# Mutating a nanobody against a PepSY domain protein

The target is a PepSY domain-containing protein from Thalassospira, possibly one domain of it. The site combines a helical surface, strands rich in lysine and arginine, and nearby loops.

Target sequence: MLKILAAVVALSTYGFLPTLASAEEVSCNAPKDQWQKPEALQTMLEAKGWKVKRIKTEDGCYEVYALDDKGERVETFFDPASLEAVNKKDGD

Starting nanobody: QVQLVESGGGVVQPGRSLRLSCAASGSTSSISIMGWYRQAPGKQRELVASITIRLGTTNYADSVKGRFTISRDNSKNTMYLQMNSLKPEDTAVYYCYALALTSSSSYEIEHEDYWGQGTQVTVSS

Here is the predicted structure of the unmutated complex.
Amino acid sequence: MLKILAAVVALSTYGFLPTLASAEEVSCNAPKDQWQKPEALQTMLEAKGWKVKRIKTEDGCYEVYALDDKGERVETFFDPASLEAVNKKDGD
Amino acid sequence: QVQLVESGGGVVQPGRSLRLSCAASGSTSSISIMGWYRQAPGKQRELVASITIRLGTTNYADSVKGRFTISRDNSKNTMYLQMNSLKPEDTAVYYCYALALTSSSSYEIEHEDYWGQGTQVTVSS
Repeated sequence: MLKILAAVVALSTYGFLPTLASAEEVSCNAPKDQWQKPEALQTMLEAKGWKVKRIKTEDGCYEVYALDDKGERVETFFDPASLEAVNKKDGD
Repeated sequence: QVQLVESGGGVVQPGRSLRLSCAASGSTSSISIMGWYRQAPGKQRELVASITIRLGTTNYADSVKGRFTISRDNSKNTMYLQMNSLKPEDTAVYYCYALALTSSSSYEIEHEDYWGQGTQVTVSS
């Protein structure tokens, strides 16, 4: 008389999906008629020494993929009306 | 499409100067940023200097500030890097770089990177 119970535990490691990241709760709610053009955001960031690779919309925000003034990759959200950063990774 | 061709590399003694040139051709009106990167043997490629096309805003690596100057000739789609007070640590392959607009809409912008083949700069006594 034998039991076959051992294999069940090892499979739980495959459920190690990326969980919710706290920083994933970024959203913006400015009406579209108040949005500045994405070129204005690019110009502002370039004045700070950033190289803007992409600006897209996500959850009512501009999401920017860029290199900062140190050449490091950054992914940062901006309010499209005020052009203020919403989720800044590195303090400055 | 954008093509970039560097020139002006060479061998010089410490303390001397070189001027690099990068000629851009093709869809040059789409270029938003130009710059220089360098790669020394066994090291990762690093930013040296960049310039924005519309505003002329410059950015420099700390290691070259006060010694290197990036500039652009609007009439010829040519970018320059004036390298003064060269040091052995400046020895590298220098690559011309451009960031060019590929698409834009009312709310989105996308760019693509372009690279030259590189020019060797060697600073040795």

Numbering runs sequentially along each chain, not by an antibody scheme. Every structure and binding outcome here is a computed prediction, not an experimental finding. Each round mutates the current lead, the best binder so far.

Round 1. The binder's Tyr107, in CDR3, rests against the target's Lys32 and Trp35. Does Tyr107Lys make the binder less effective? Prediction: yes, less effective. The lysine's backbone hydrogen-bonds to target Thr57, but losing the ring and placing a positive charge near Lys32 probably cost more.

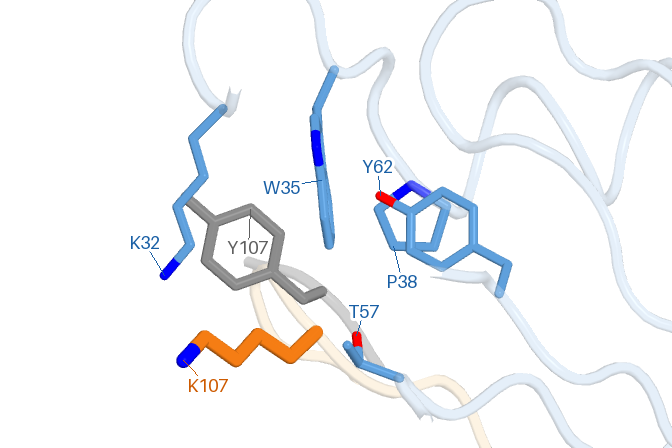
Tyr107Lys near target Lys32, Trp35 and Thr57, with the old side chain gray, the new one orange and target residues blue. Throughout, dashed lines are the polar contacts of just the one model drawn; the text counts only contacts that most of the models share.

Round 2. Glu108 lies against the target's Lys56 and hydrogen-bonds to its Thr57 backbone. Does Glu108Lys undermine what the current lead does well? Prediction: yes, severely. No reliable binding pose emerges, plausibly because this positively charged strand repels another lysine.

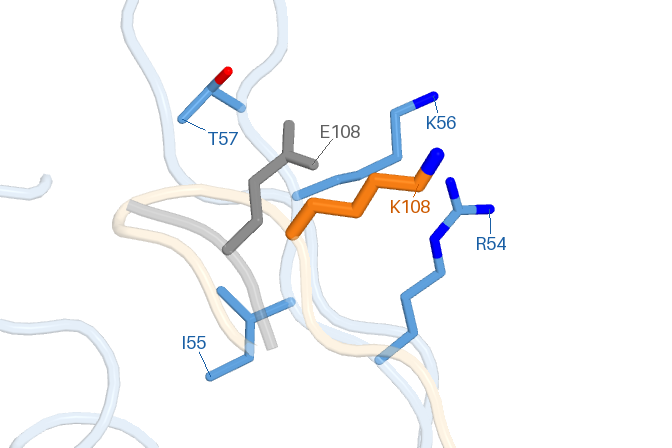
Glu108Lys overlaid on the earlier pose, beside target Arg54, Lys56 and Thr57.

Round 3. Asp113, also in CDR3, forms a salt bridge with the target's Lys53. Would Asp113Lys be a gain or a loss for binding? Prediction: a large loss. The binder's placement becomes uncertain, probably because attraction turns into repulsion.

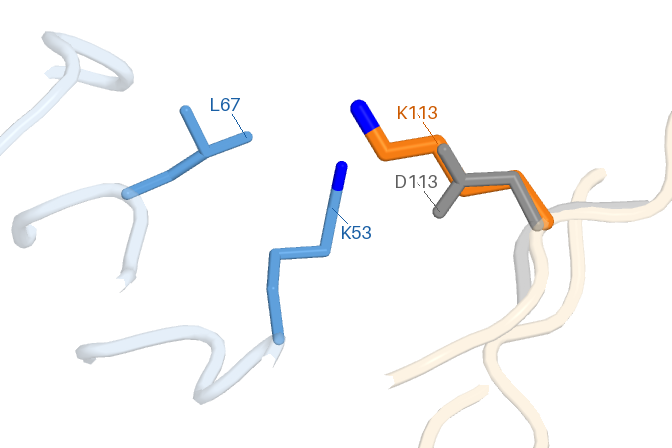
Asp113Lys overlaid on the earlier pose, near target Lys53 and Leu67.

Round 4. Ile109 touches the target's Pro38, Glu39 and Ile55, pairing backbones with Ile55. Is the Ile109Pro variant worse at binding than the current lead? Prediction: yes, much worse. No convincing complex forms. Proline lacks an amide hydrogen and restricts the backbone, which likely disrupts that pairing.

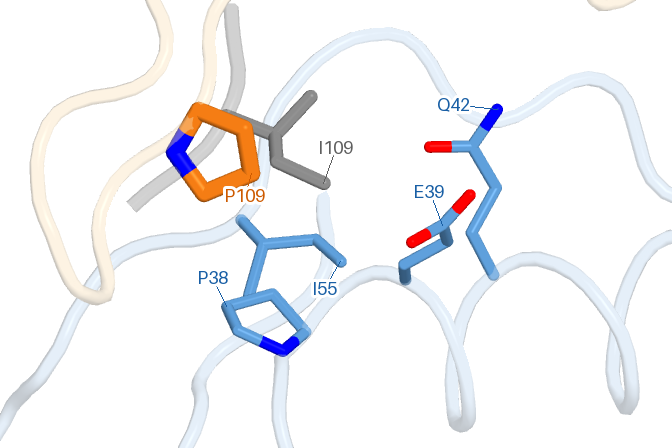
Ile109Pro with target Pro38, Glu39, Gln42 and Ile55.

Round 5. Ser104, in CDR3, only grazes the target's Glu39. If built, would Ser104Lys beat the current lead? Prediction: probably not; they would be even. The lysine makes a salt bridge with Glu39, but water may compete too well for these charges to leave a benefit.

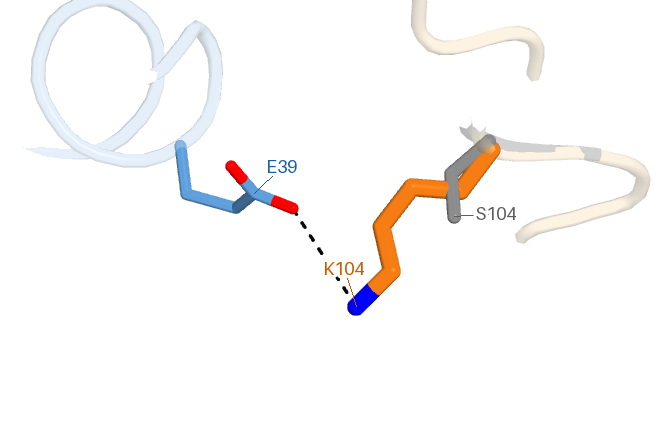
Ser104Lys beside target Glu39.

Round 6. Thr57 of the binder's CDR2 sits against the target's Ala47. Does Thr57Asn make the binder less effective? Prediction: no, about equally effective. Asparagine just brushes target Glu46 and Ala47, and binder Leu55 loses touch with target Thr43, suggesting that these contacts contribute little.

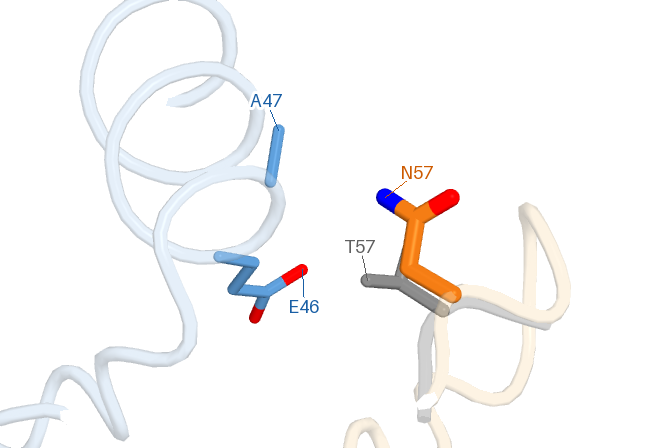
Thr57Asn near target Glu46 and Ala47.

Round 7. Back at Tyr107, which meets the target's Lys32 and Trp35, does Tyr107Trp undermine the current lead's strengths? Prediction: no, it builds on them substantially, and the mutation is kept. Tryptophan retains both contacts and adds target Lys37 and Tyr62, while binder Ile109 trades target Glu39 for Gln42. The broader ring may cover this patch better in this design.

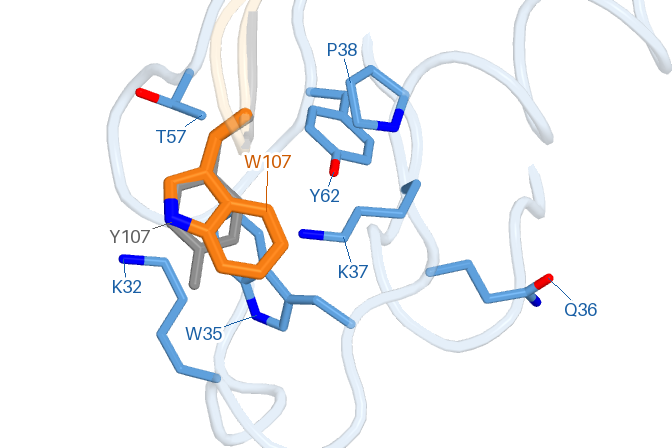
Tyr107Trp among target Lys32, Trp35, Lys37 and Tyr62.

Round 8. Glu108 still contacts the target's Lys56 and Thr57 backbone. Would Glu108Tyr be a gain or a loss? Prediction: a loss. Tyrosine lies against target Arg54 and Lys56 but gives up the Thr57 hydrogen bond, and binder Ser104 loses one to target Glu39. An acid seems to suit this basic strand better than a ring.

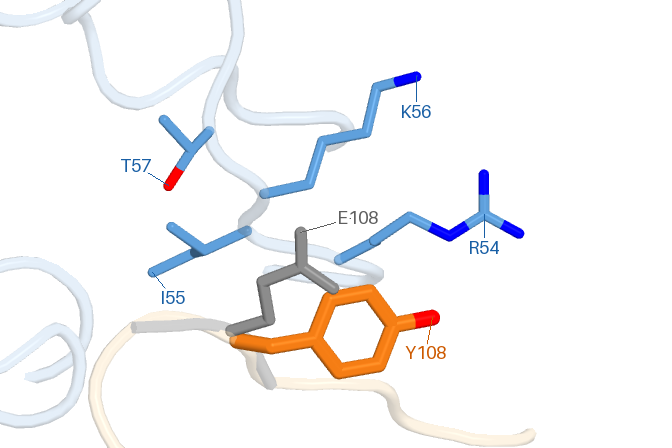
Glu108Tyr beside target Arg54, Lys56 and Thr57.

Round 9. Ser106, in CDR3, skims the target's Lys37 and Pro38. Is Ser106Gly a worse binder than the current lead? Prediction: yes, worse. Glycine keeps only a faint Pro38 contact, and binder Glu108 gains a hydrogen bond to target Thr57. The contacts hardly explain the drop; glycine may loosen the loop.

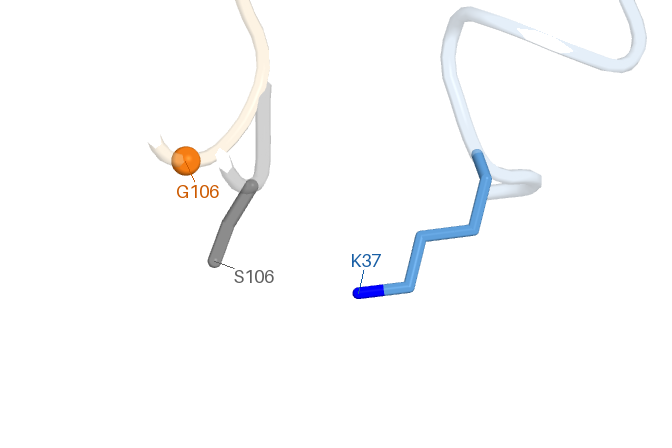
Ser106Gly near target Lys37.

Round 10. Asn59, in CDR2, hydrogen-bonds to the backbone of the target's Asp69. If built, would Asn59Tyr outperform the current lead? Prediction: probably not; it would fall far short. No dependable pose is found, perhaps because the ring is too bulky here.

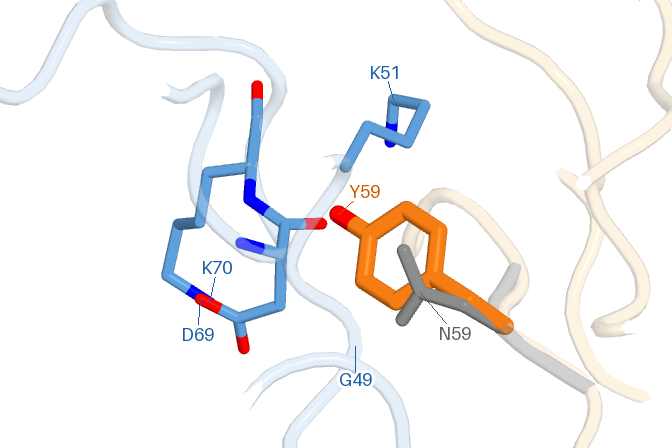
Asn59Tyr overlaid on the earlier pose, near target Gly49, Lys51, Asp69 and Lys70.

Round 11. The binder's Arg54, in CDR2, hydrogen-bonds to Thr43 on the target's helix. Does Arg54Lys make the binder less effective? Prediction: yes, far less. The docking becomes uncertain although the charge is unchanged, so arginine's reach and hydrogen-bonding geometry probably matter.

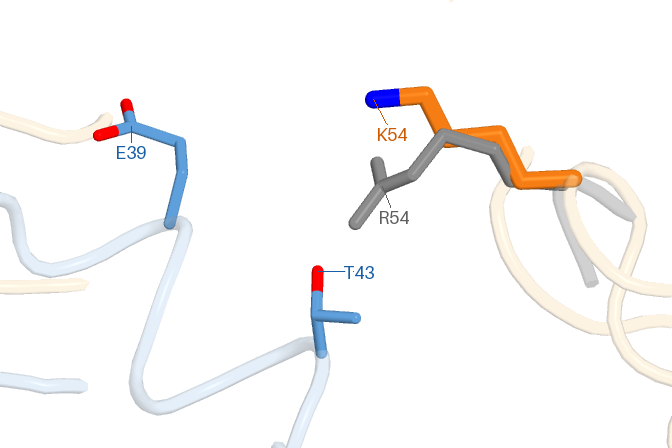
Arg54Lys overlaid on the earlier pose, near target Glu39 and Thr43.

Round 12. His111, in CDR3, hydrogen-bonds to the backbone of the target's Val52 and Lys53, and both rests on Lys53 and pairs backbones with it. Does His111Leu undermine the current lead? Prediction: no, it builds on it and is carried forward. Leucine keeps the pairing and packing, and may suit the nonpolar stem of Lys53 better. Other shifts could contribute: new hydrogen bonds join binder Ser32 to target Glu46 and binder Glu108 to target Thr57, while binder Asn59, Ser104 and Glu110 lose contacts.

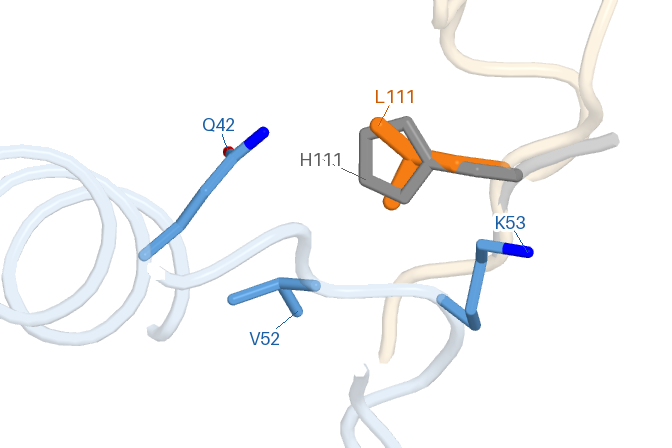
His111Leu with target Gln42, Val52 and Lys53.

Round 13. Ser106 remains in light contact with the target's Lys37 and Pro38. Would Ser106Val be a gain or a loss? Prediction: neither one. Valine touches both just as lightly. Given the glycine result, having a side chain here may matter more than its polarity.

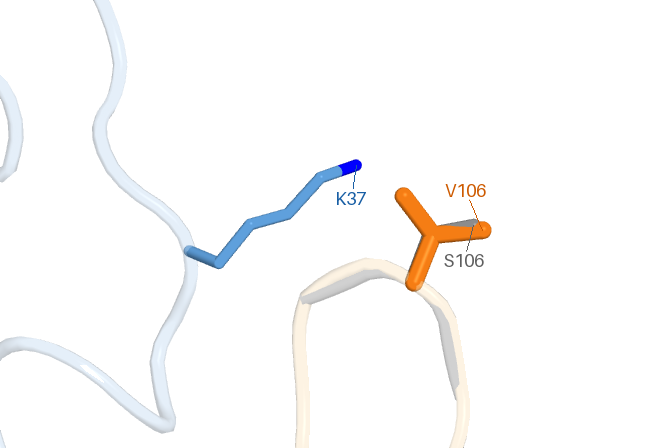
Ser106Val near target Lys37.

Round 14. Leu111 rests on the target's Lys53 and pairs with its backbone. Is Leu111Ile worse at binding than the current lead? Prediction: yes, much worse. No credible pose results. Unlike leucine and histidine, isoleucine branches right next to the backbone, which may crowd the paired strands.

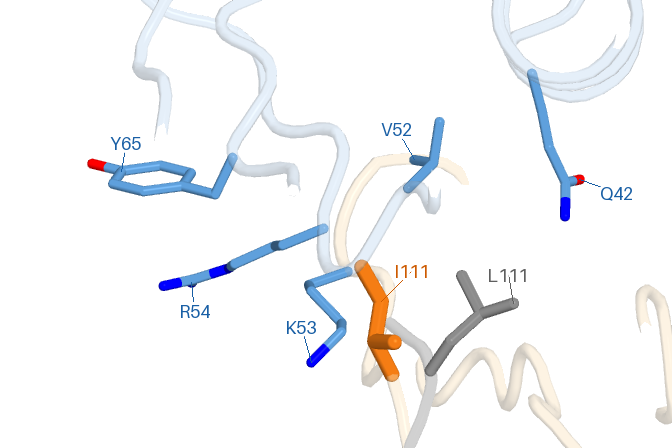
Leu111Ile overlaid on the earlier pose, near target Gln42, Val52, Lys53 and Tyr65.

Round 15. Asp113 still has its salt bridge to the target's Lys53. If built, would Asp113Thr beat the current lead? Prediction: probably not; it would trail far behind. The binder finds no well-defined position. Since neutral and positive replacements both fare badly, the negative charge itself appears important.

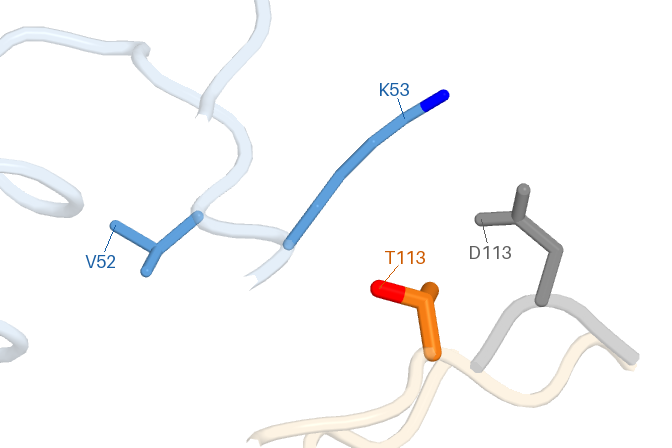
Asp113Thr near target Val52 and Lys53.

Round 16. Thr52, in CDR2, now makes only glancing contact with the target's Glu46. Does Thr52Val make the binder less effective? Prediction: no, more effective, so it joins the current lead. Valine settles against Glu46, and binder Leu55 reaches target Ala47. Swapping a hydroxyl for a methyl likely improves packing on the glutamate's carbon chain.

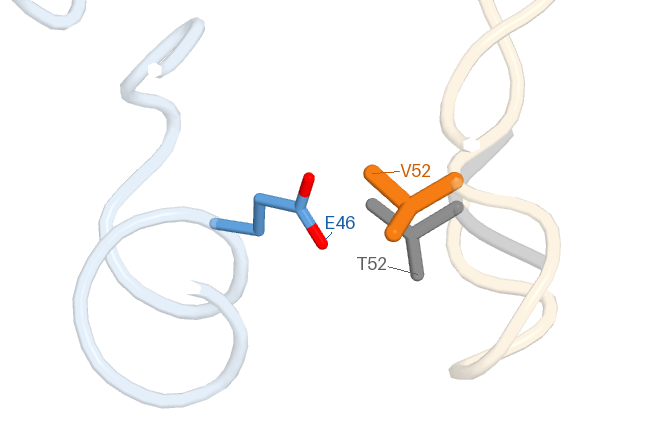
Thr52Val beside target Glu46.

Round 17. Ile33, in CDR1, leans on the target's Lys51. Does Ile33Asp undermine what the current lead does well? Prediction: yes, badly. Despite the nearby lysine, the aspartate ends up close to target Glu46, probably exchanging useful packing for repulsion.

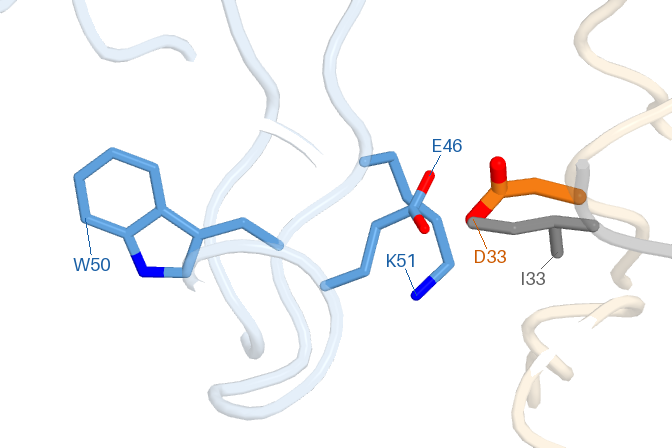
Ile33Asp near target Glu46, Trp50 and Lys51.

Round 18. Trp107 now contacts the target's Lys32, Trp35 and Lys37. Would Trp107Tyr be a gain or a loss? Prediction: neither one, so tryptophan stays. Tyrosine keeps Lys32 and Trp35 but drops Lys37, while binder Ser104 regains its hydrogen bond to target Glu39. The contacts do not fully explain the contrast with round 7; tryptophan's advantage may depend on the rest of the design.

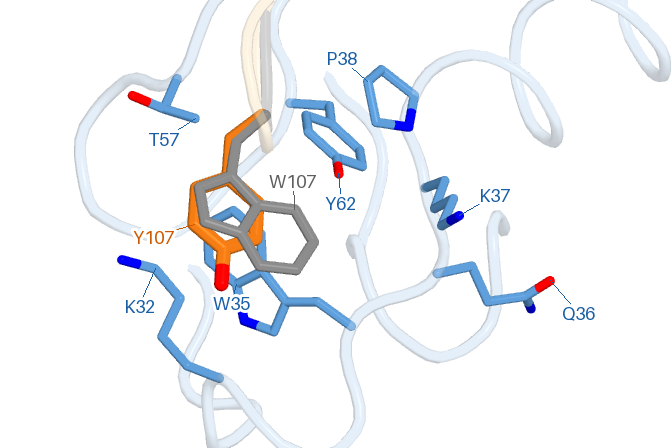
Trp107Tyr among target Lys32, Trp35, Lys37 and Tyr62.

The best design is Thr52Val + Tyr107Trp + His111Leu. It is predicted to bind far better than the starting nanobody, with a confidently modelled interface.

Final sequence: QVQLVESGGGVVQPGRSLRLSCAASGSTSSISIMGWYRQAPGKQRELVASIVIRLGTTNYADSVKGRFTISRDNSKNTMYLQMNSLKPEDTAVYYCYALALTSSSSWEIELEDYWGQGTQVTVSS

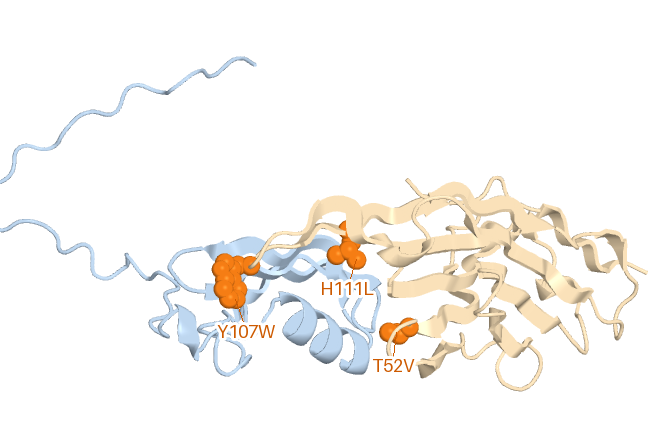
The final complex, with the target pale blue, the binder pale orange and side chains that differ from the start as orange spheres.

What does this target want? The predictions favor a CDR3 that runs along its basic strand, with binder Ile109 and Leu111 pairing backbones with target Ile55 and Lys53. Acids flank that pairing: binder Glu108 by target Lys56 and Thr57, and binder Asp113 by target Lys53. Binder position 107 favors an aromatic ring against target Lys32 and Trp35, with tryptophan and tyrosine even in the final setting.

On the helical side, the predictions favor binder Arg54 for its hydrogen bond to target Thr43, and nonpolar side chains at binder positions 52 and 33, against target Glu46 and Lys51. The substitutions tried at binder positions 57 and 104 make little predicted difference.

They disfavor lysine at binder positions 107, 108 and 113, removing either flanking acid, aspartate at 33, proline at 109, glycine at 106 and tyrosine at 59. Even the conservative swaps Arg54Lys and Leu111Ile carry large predicted costs, so shape deserves as much attention as charge.